# Designing a minibinder against an enoyl-CoA hydratase/isomerase family protein

The target is an enoyl-CoA hydratase/isomerase family protein from Burkholderiales.

Target sequence: PVPVIAVVRGRSIGAGCALAGVCDITLAADDAVFQISEMERDIPPTLVMAALLGRVPVKTLALMVYGRATINAEQARDAGLVQDVFASASLDHDAGKLIDTMLGNSSVSLRAVKQYLSLAPGMSAQAASGFAAHLVSTALSARF

Starting binder sequence: SNYPLLIVEFLGDVEIDEGSDLFKVLFRLFTSIDPDELLSDETVAMLEDAFAPYDPDDISLEPDDERGIVIIRFLNNIVISAGDGKARRR

This is the structural model for those sequences.
Amino acid sequence: PVPVIAVVRGRSIGAGCALAGVCDITLAADDAVFQISEMERDIPPTLVMAALLGRVPVKTLALMVYGRATINAEQARDAGLVQDVFASASLDHDAGKLIDTMLGNSSVSLRAVKQYLSLAPGMSAQAASGFAAHLVSTALSARF
Amino acid sequence: SNYPLLIVEFLGDVEIDEGSDLFKVLFRLFTSIDPDELLSDETVAMLEDAFAPYDPDDISLEPDDERGIVIIRFLNNIVISAGDGKARRR
């Protein structure tokens, strides 16, 4: 697996919100909005919640799910659902800067970071540290 | 590998009910699948099958070999409700 950048315009609702949020980095237009609305139909959105657990605070999820709160792009950034917000007209340009920065790194390094971010949160501190040491050693060996 | 980075663009609204088969396919794509596998005939067919109840022009999958990226674009407003068993478009 590789890093995934989401570039989000419009309204991301329900599983659309989850899909935007599970990407490694989510960038949004300043007029984008996010909502989790399944409870309007008495459907508990627990798969959406599972996808976002650990990415946004539990209290934010509670408000969005129980309250059906629509949050704007800046609120989404404050909650950690979105990492940065740009004017809609410049979003592609600003996303391009991040993409170019990331593409300055080797595939091996990008994949190693993705693997660590994906797996380490479920490990004990000792296991996560050993995993980090293995990943960085392997990545540095690939450079030479 | 040829594609160290995957880009997902929502160009309009993306409203998808939790229980849809489309959510399950897209979640795997965004979290688990390698871009080299994403471009395989098997994965393209899986994606086409997941979008078959909808307009195939709603999604594009575009490799950029010069930059080493794959871009998935959601080109139109997507509204999918699993509760009534039918896709709707806005």

Every structure and binding outcome here comes from computational prediction, not measurement.

## 1. Ile16Phe/Leu26Val

The binder mutations Ile16Phe/Leu26Val lower predicted affinity relative to the starting design, which remains the baseline, meaning the best design so far. In the binder's second strand, Ile16 forms backbone hydrogen bonds with target Ile13 and Ala15. Phe16 reaches target Leu19 but loses the Ile13 bond, while Val26, in the binder's first helix, still touches Leu19. The bulky ring may disturb strand pairing, although neither mutation is tested alone.

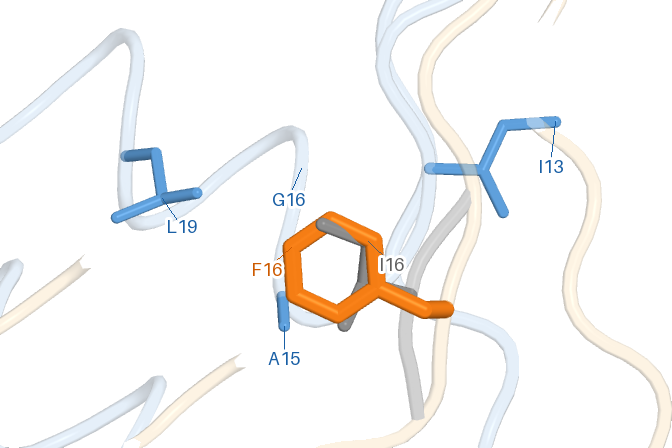
Ile16Phe, with the old side chain in gray, the new one in orange and target Ile13, Ala15, Gly16 and Leu19 in blue. The close-ups each come from a single predicted structure, whose polar contacts are dashed; the text follows the consensus of the predictions, so the two can differ.

## 2. Glu15Gly/Arg67His

With Glu15Gly/Arg67His, the modelled interaction gets weaker, and the baseline stays. Binder position 15 gives up most of its packing against target Ile13, and loop position 67 loses its salt bridge to target Asp100. Glycine is flexible and forms strands poorly, so a loosened second strand is one plausible cause.

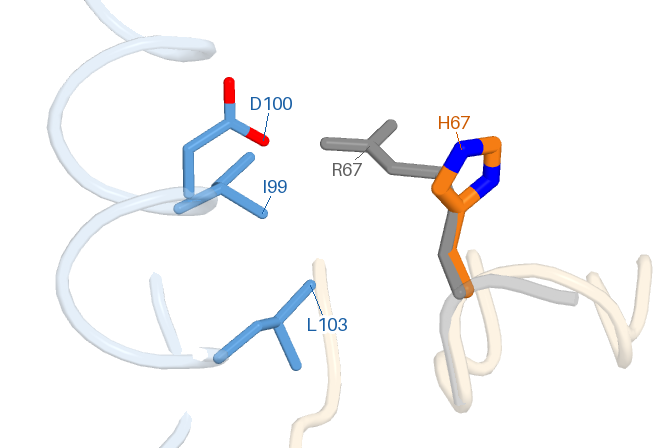
Arg67His beside target Ile99, Asp100 and Leu103.

## 3. Leu5Ile/Glu15Lys

Leu5Ile/Glu15Lys is predicted to be neutral and is not kept. Leu5, in the binder's first strand, lies against target Pro3, Ile5, Ile99, Met102 and Leu103; isoleucine retains the last two and adds Leu110. Binder Lys15 rests on target Ile13 as glutamate does, suggesting that the side chain's hydrocarbon stem matters more than its charge.

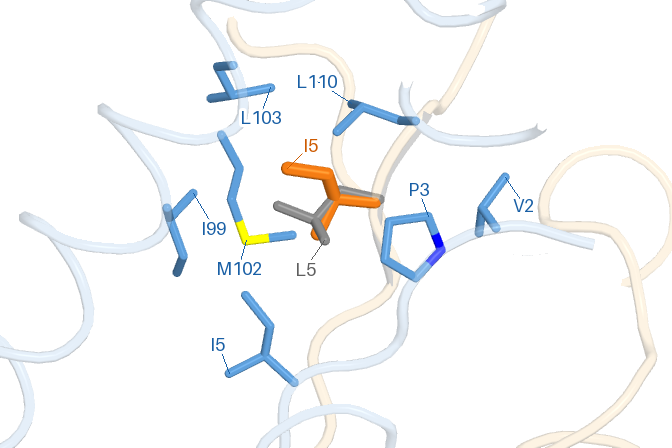
Leu5Ile among target Pro3, Ile5, Ile99, Met102, Leu103 and Leu110.

## 4. Asp13Asn/Asp17Pro/Gly68Ser

The predicted effect of Asp13Asn/Asp17Pro/Gly68Ser is negative, leaving the baseline unchanged. Both aspartates sit in binder loops and form salt bridges, Asp13 with target Arg11 and Asp17 with target Arg41. Both bridges disappear, although Asn13 still hydrogen-bonds to the Arg11 backbone. Binder position 68 only grazes the target either way. Lost charge pairing is a reasonable explanation, though proline may also constrain the loop.

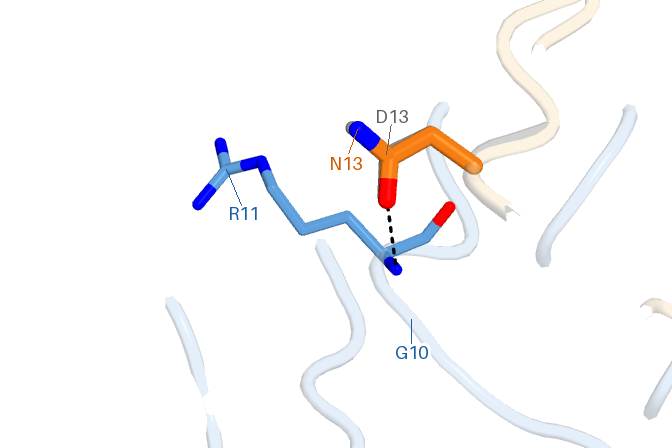
Asp13Asn next to target Gly10 and Arg11.

## 5. Leu5Gln/Leu11Tyr

Predicted affinity rises with Leu5Gln/Leu11Tyr, and this variant becomes the baseline. Binder Gln5 trades much of leucine's hydrophobic packing for a hydrogen bond to the backbone of target Ile99. In the loop after the binder's first strand, Tyr11 lies against target Arg9, which leucine scarcely reaches. Aromatic rings pair well with arginine's flat, charged group, but either mutation could account for the gain.

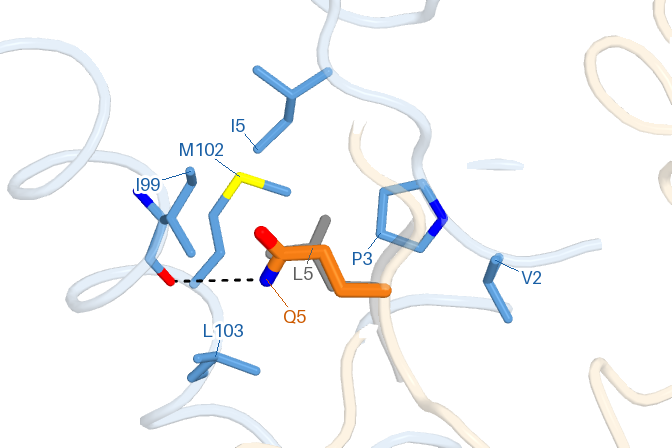
Leu5Gln with target Pro3, Ile5, Ile99, Met102 and Leu103.

## 6. Val8Trp/Gly12Tyr

Val8Trp/Gly12Tyr is predicted to be deleterious and is dropped. Binder Trp8 preserves the backbone pairing with target Ile5 and Val7 and extends to target Leu19 and Ala20. However, binder Phe10 loses target Ala20, and binder Phe23 loses target Ala18, so the indole may crowd its neighbours. Binder Tyr12 adds no firm contact and removes a glycine that may help the loop turn.

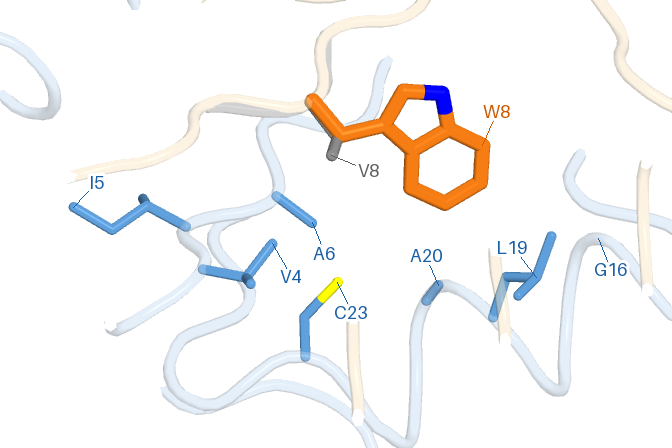
Val8Trp near target Ile5, Ala6, Leu19, Ala20 and Cys23.

## 7. Val8Ser/Leu29Lys

Predicted affinity falls sharply with Val8Ser/Leu29Lys, so the baseline holds. In that baseline, binder Val8 pairs with the target strand, while helical Leu29 makes no consistent target contact. The variant cannot be placed reliably on the target, so contacts cannot explain the result. Replacing hydrophobic residues with polar ones might destabilize the strand or the binder's fold.

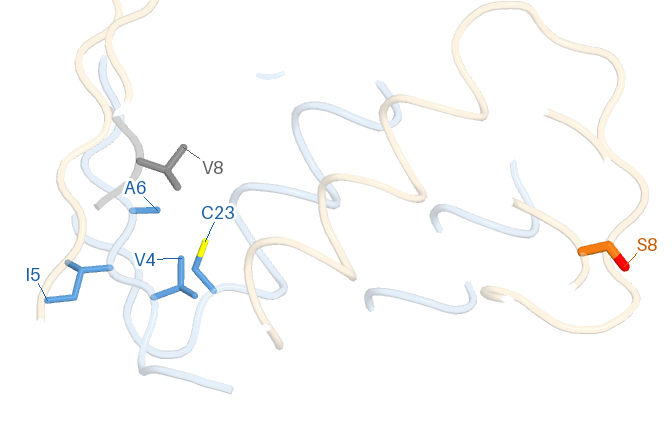
Val8Ser laid onto the baseline's pose, with target Val4, Ile5, Ala6 and Cys23.

## 8. Gly12Gln/Glu18Met/Phe23Val

Gly12Gln/Glu18Met/Phe23Val makes the modelled interaction much weaker and is discarded. Binder loop residue Glu18 hydrogen-bonds to the backbone of target Leu47 and Val48; methionine touches both but lacks the oxygens for those bonds. In the binder helix, Phe23 covers target Ala15, Ala18 and Leu19, whereas valine reaches only Ala15. Both losses plausibly contribute, despite new packing between binder Gln12 and target Arg9.

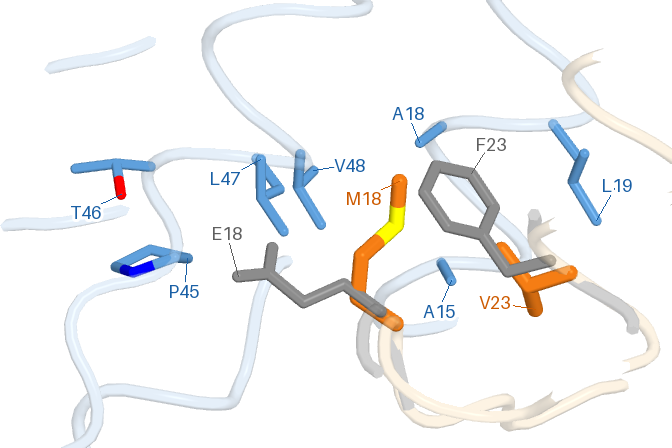
Glu18Met and Phe23Val with target Ala15, Ala18, Leu19, Leu47 and Val48.

## 9. Gln5Pro/Ile69Gln

For Gln5Pro/Ile69Gln, the predicted effect is strongly negative, and neither mutation is kept. Binder Pro5 makes hydrophobic contacts but lacks glutamine's hydrogen bond to target Ile99. In the binder's fourth strand, Gln69 loses isoleucine's packing against target Leu103. Proline may distort the first strand, and a polar residue at 69 may suit this nonpolar patch poorly.

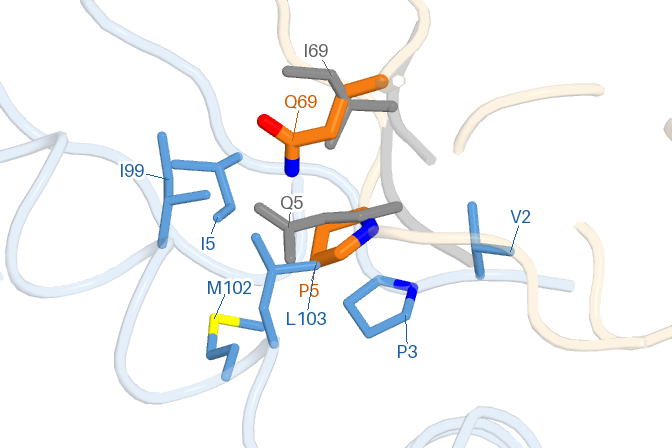
Gln5Pro and Ile69Gln beside target Pro3, Ile5, Ile99, Met102 and Leu103.

## 10. Phe10Ile/Asp17Thr/Glu18Gly

Phe10Ile/Asp17Thr/Glu18Gly brings a large fall in predicted affinity, and the baseline stands. Binder Phe10 pairs with the backbone of target Val7 and Arg9 and lies against Val8 and Ala20; isoleucine merely brushes Val7. Binder Thr17 loses the salt bridge to target Arg41, and Gly18 loses the hydrogen bonds to target Leu47 and Val48. With several anchors removed together, no single mutation can take the blame.

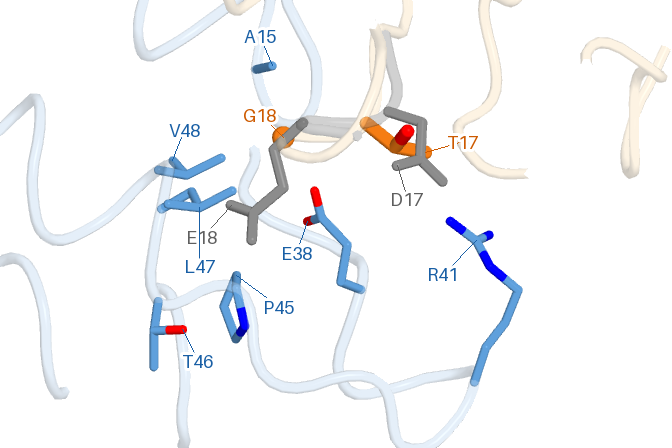
Glu18Gly and Asp17Thr near target Glu38, Arg41, Pro45, Leu47 and Val48.

## 11. Gln5Leu/Phe27Tyr/Ile33Ala

With Gln5Leu/Phe27Tyr/Ile33Ala, the modelled interaction gets stronger, and all three mutations join Tyr11 in the new baseline. Binder Leu5 gives up glutamine's hydrogen bond and again spans target Pro3, Ile5, Ile99, Met102 and Leu103. Helical Tyr27 keeps the contacts with target Val22 and Ala51, and loop residue Ala33 still meets target Leu119. Binder Leu29 also gains target Pro1. Restored packing at position 5 is the most visible change, but that does not establish it as the cause.

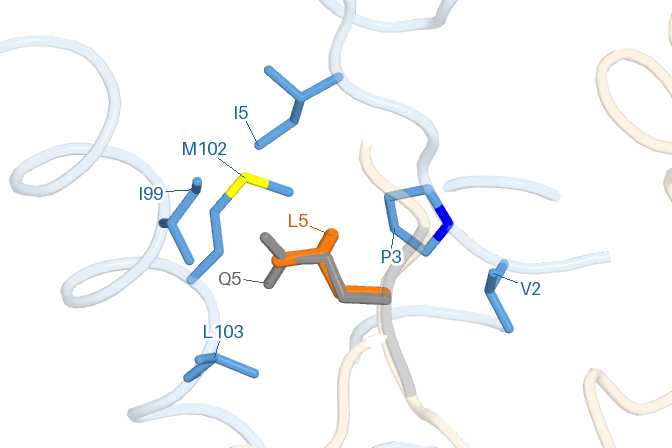
Gln5Leu among target Pro3, Ile5, Ile99, Met102 and Leu103.

## 12. Pro4Lys/Leu6Gln

Pro4Lys/Leu6Gln has a negative predicted effect and is not adopted. Binder Pro4 touches target Ser107, while lysine packs more widely and hydrogen-bonds to the backbone of target Leu103 and Asn105. Binder Gln6 preserves strand pairing. Farther along that strand, however, Ile7 loses target Ile5 and Phe10 loses target Ala20. The new contacts may not repay the loss of proline's rigidity and leucine's hydrophobicity.

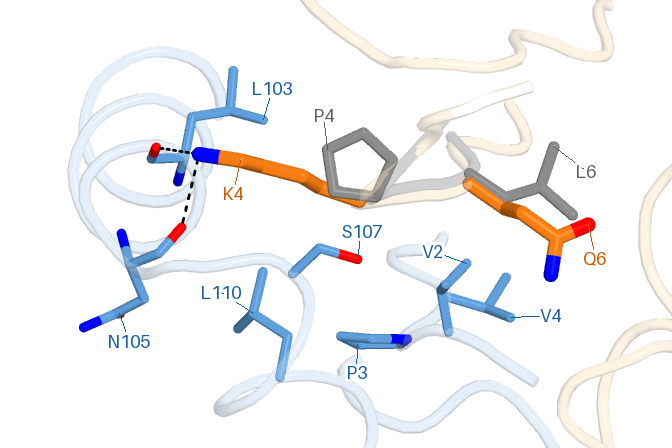
Pro4Lys and Leu6Gln with target Val2, Val4, Leu103, Asn105 and Ser107.

## 13. Phe10Tyr/Ser32Tyr

Predicted affinity falls with Phe10Tyr/Ser32Tyr, so the baseline is retained. Binder Tyr10 keeps phenylalanine's contacts and adds hydrogen bonds to the backbone of target Gly16 and Ala20. Loop position 32 touches target Pro1 either way. Elsewhere, binder Ile16 loses target Gly16 and binder Phe30 loses target Val4. The contacts give no clear explanation, though burying a hydroxyl can cost more than its hydrogen bonds return.

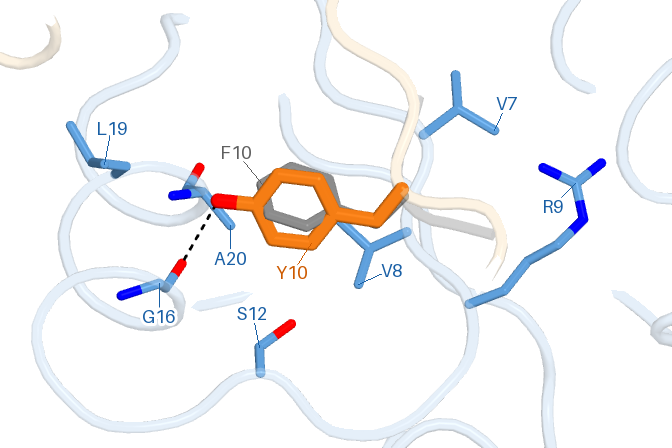
Phe10Tyr beside target Val8, Ser12, Gly16 and Ala20.

## 14. Leu5Val/Arg67His

Leu5Val/Arg67His leaves predicted affinity about the same and is not carried forward. Binder Val5 retains packing only with target Leu103, and His67 loses the salt bridge to target Asp100. Neither that bridge nor leucine's full reach appears essential. This also makes Glu15Gly the likelier cause of the decline in variant 2, although the backgrounds differ.

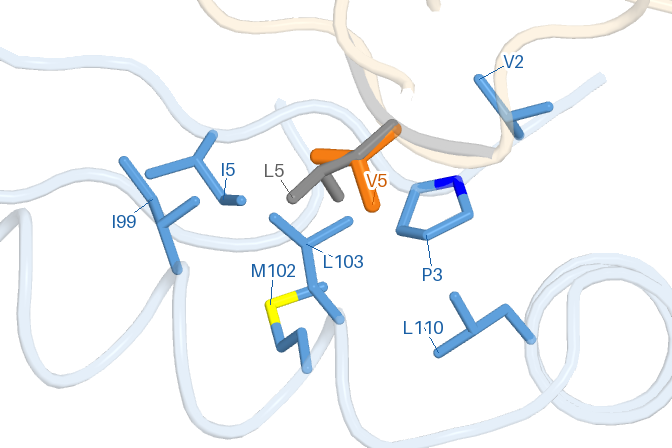
Leu5Val with target Pro3, Ile5, Ile99, Met102 and Leu103.

## 15. Phe30Glu/Glu37Met

The pair Phe30Glu/Glu37Met is predicted to be deleterious, and the baseline stays. From the binder helix, Phe30 covers target Val4, Leu19, Val22 and Cys23. Glutamate gains a salt bridge to target Lys114, but loses Leu19 and Cys23 and sits near the negatively charged target Asp24. Binder loop position 37 keeps its contact with target Pro1. A charge in this largely hydrophobic site is the likelier problem.

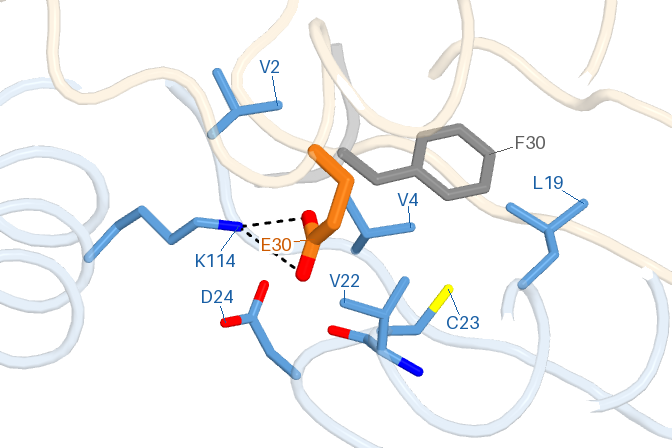
Phe30Glu among target Val4, Leu19, Val22, Cys23, Asp24 and Lys114.

## 16. Glu18Gln/Arg90Lys

The predicted effect of Glu18Gln/Arg90Lys is neutral, so the baseline is unchanged. Binder Gln18 keeps the hydrogen bonds to the backbone of target Leu47 and Val48, adds others to Pro44 and Thr46, and removes a like charge near target Glu38. Binder Lys90 remains a positive charge near target Arg11. Together with variants 8 and 10, this suggests that position 18 needs hydrogen bonding more than charge.

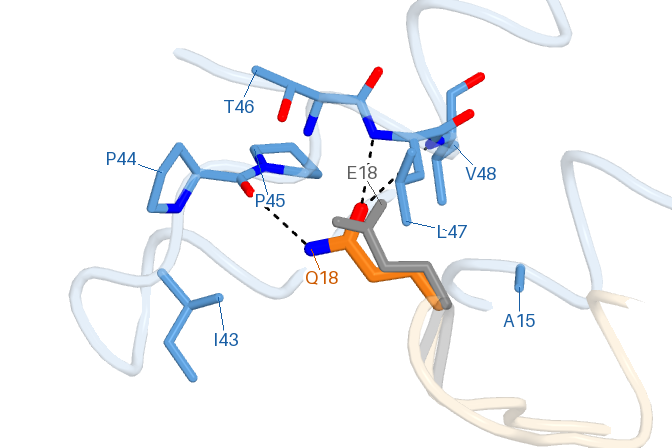
Glu18Gln next to target Pro44, Pro45, Thr46, Leu47 and Val48.

## 17. Tyr3Glu/Arg90Tyr

The modelled interaction gets far weaker with Tyr3Glu/Arg90Tyr, and the variant is set aside. Binder position 3 makes only glancing target contact before and after. Tyr90 removes the like charge near target Arg11 but finds no lasting partner. Binder Phe10 shifts its packing and binder Leu29 loses target Pro1, yet these changes do not explain so large an effect from mutations near the chain ends.

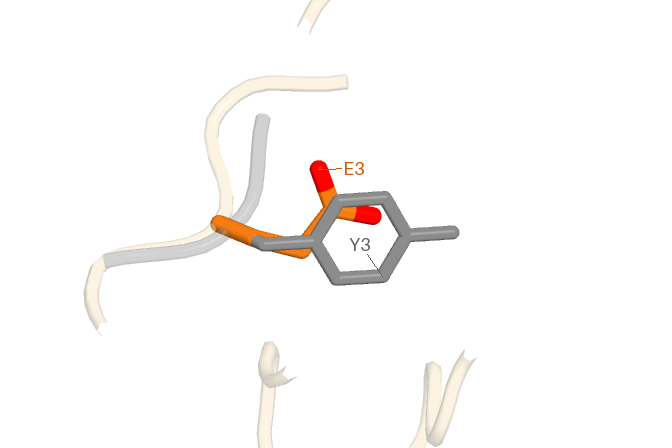
Tyr3Glu, with no target residue close enough to be drawn.

## The best design and what the target favors

The best design is variant 11: SNYPLLIVEFYGDVEIDEGSDLFKVLYRLFTSADPDELLSDETVAMLEDAFAPYDPDDISLEPDDERGIVIIRFLNNIVISAGDGKARRR

It differs from the start by Leu11Tyr/Phe27Tyr/Ile33Ala, since position 5 returns to leucine. Its predicted affinity is far higher than the starting design's, and its interface is modelled with confidence, although none of these mutations is tested alone.

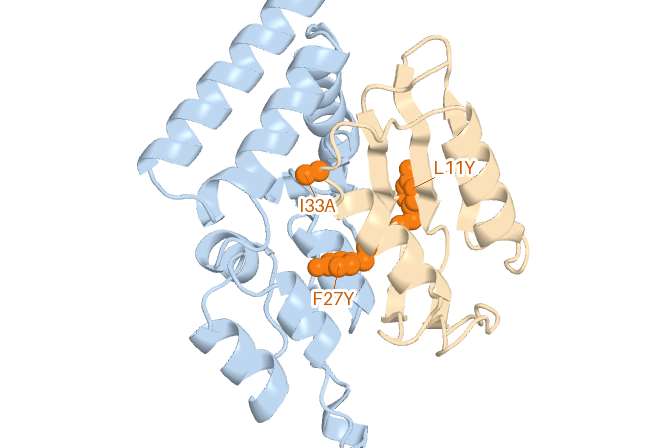
The final complex, with the target in pale blue, the binder in pale orange and the side chains from Leu11Tyr/Phe27Tyr/Ile33Ala as orange spheres.

The predictions favor a binder that pairs its backbone with the target from Pro3 to Ala15, using binder positions 6, 8, 10, 14 and 16. Around that pairing they favor nonpolar packing: binder Phe10 against target Val8 and Ala20, binder Phe23, Leu26, Tyr27 and Phe30 over the target helix bearing Leu19 and Val22, and binder Ile69 against target Leu103. Binder position 5 appears tolerant, accepting leucine, isoleucine, valine or glutamine.

In the binder loops, the favored pattern is Tyr11 against target Arg9, aspartates at 13 and 17 near target arginines, and glutamate or glutamine at 18 to bond with the backbone of target Leu47 and Val48. Alanine suffices at binder position 33, and the original charges at 15 and 67 seem dispensable.

Because the mutations come in groups, the cautions are inferences. The predictions disfavor introducing proline or glycine into the pairing strands, extra bulk at binder positions 8 and 16, and polar replacements at 6, 8, 30 and 69. They also favor leaving binder Phe10 intact and treating the chain ends with care, even where these hardly meet the target.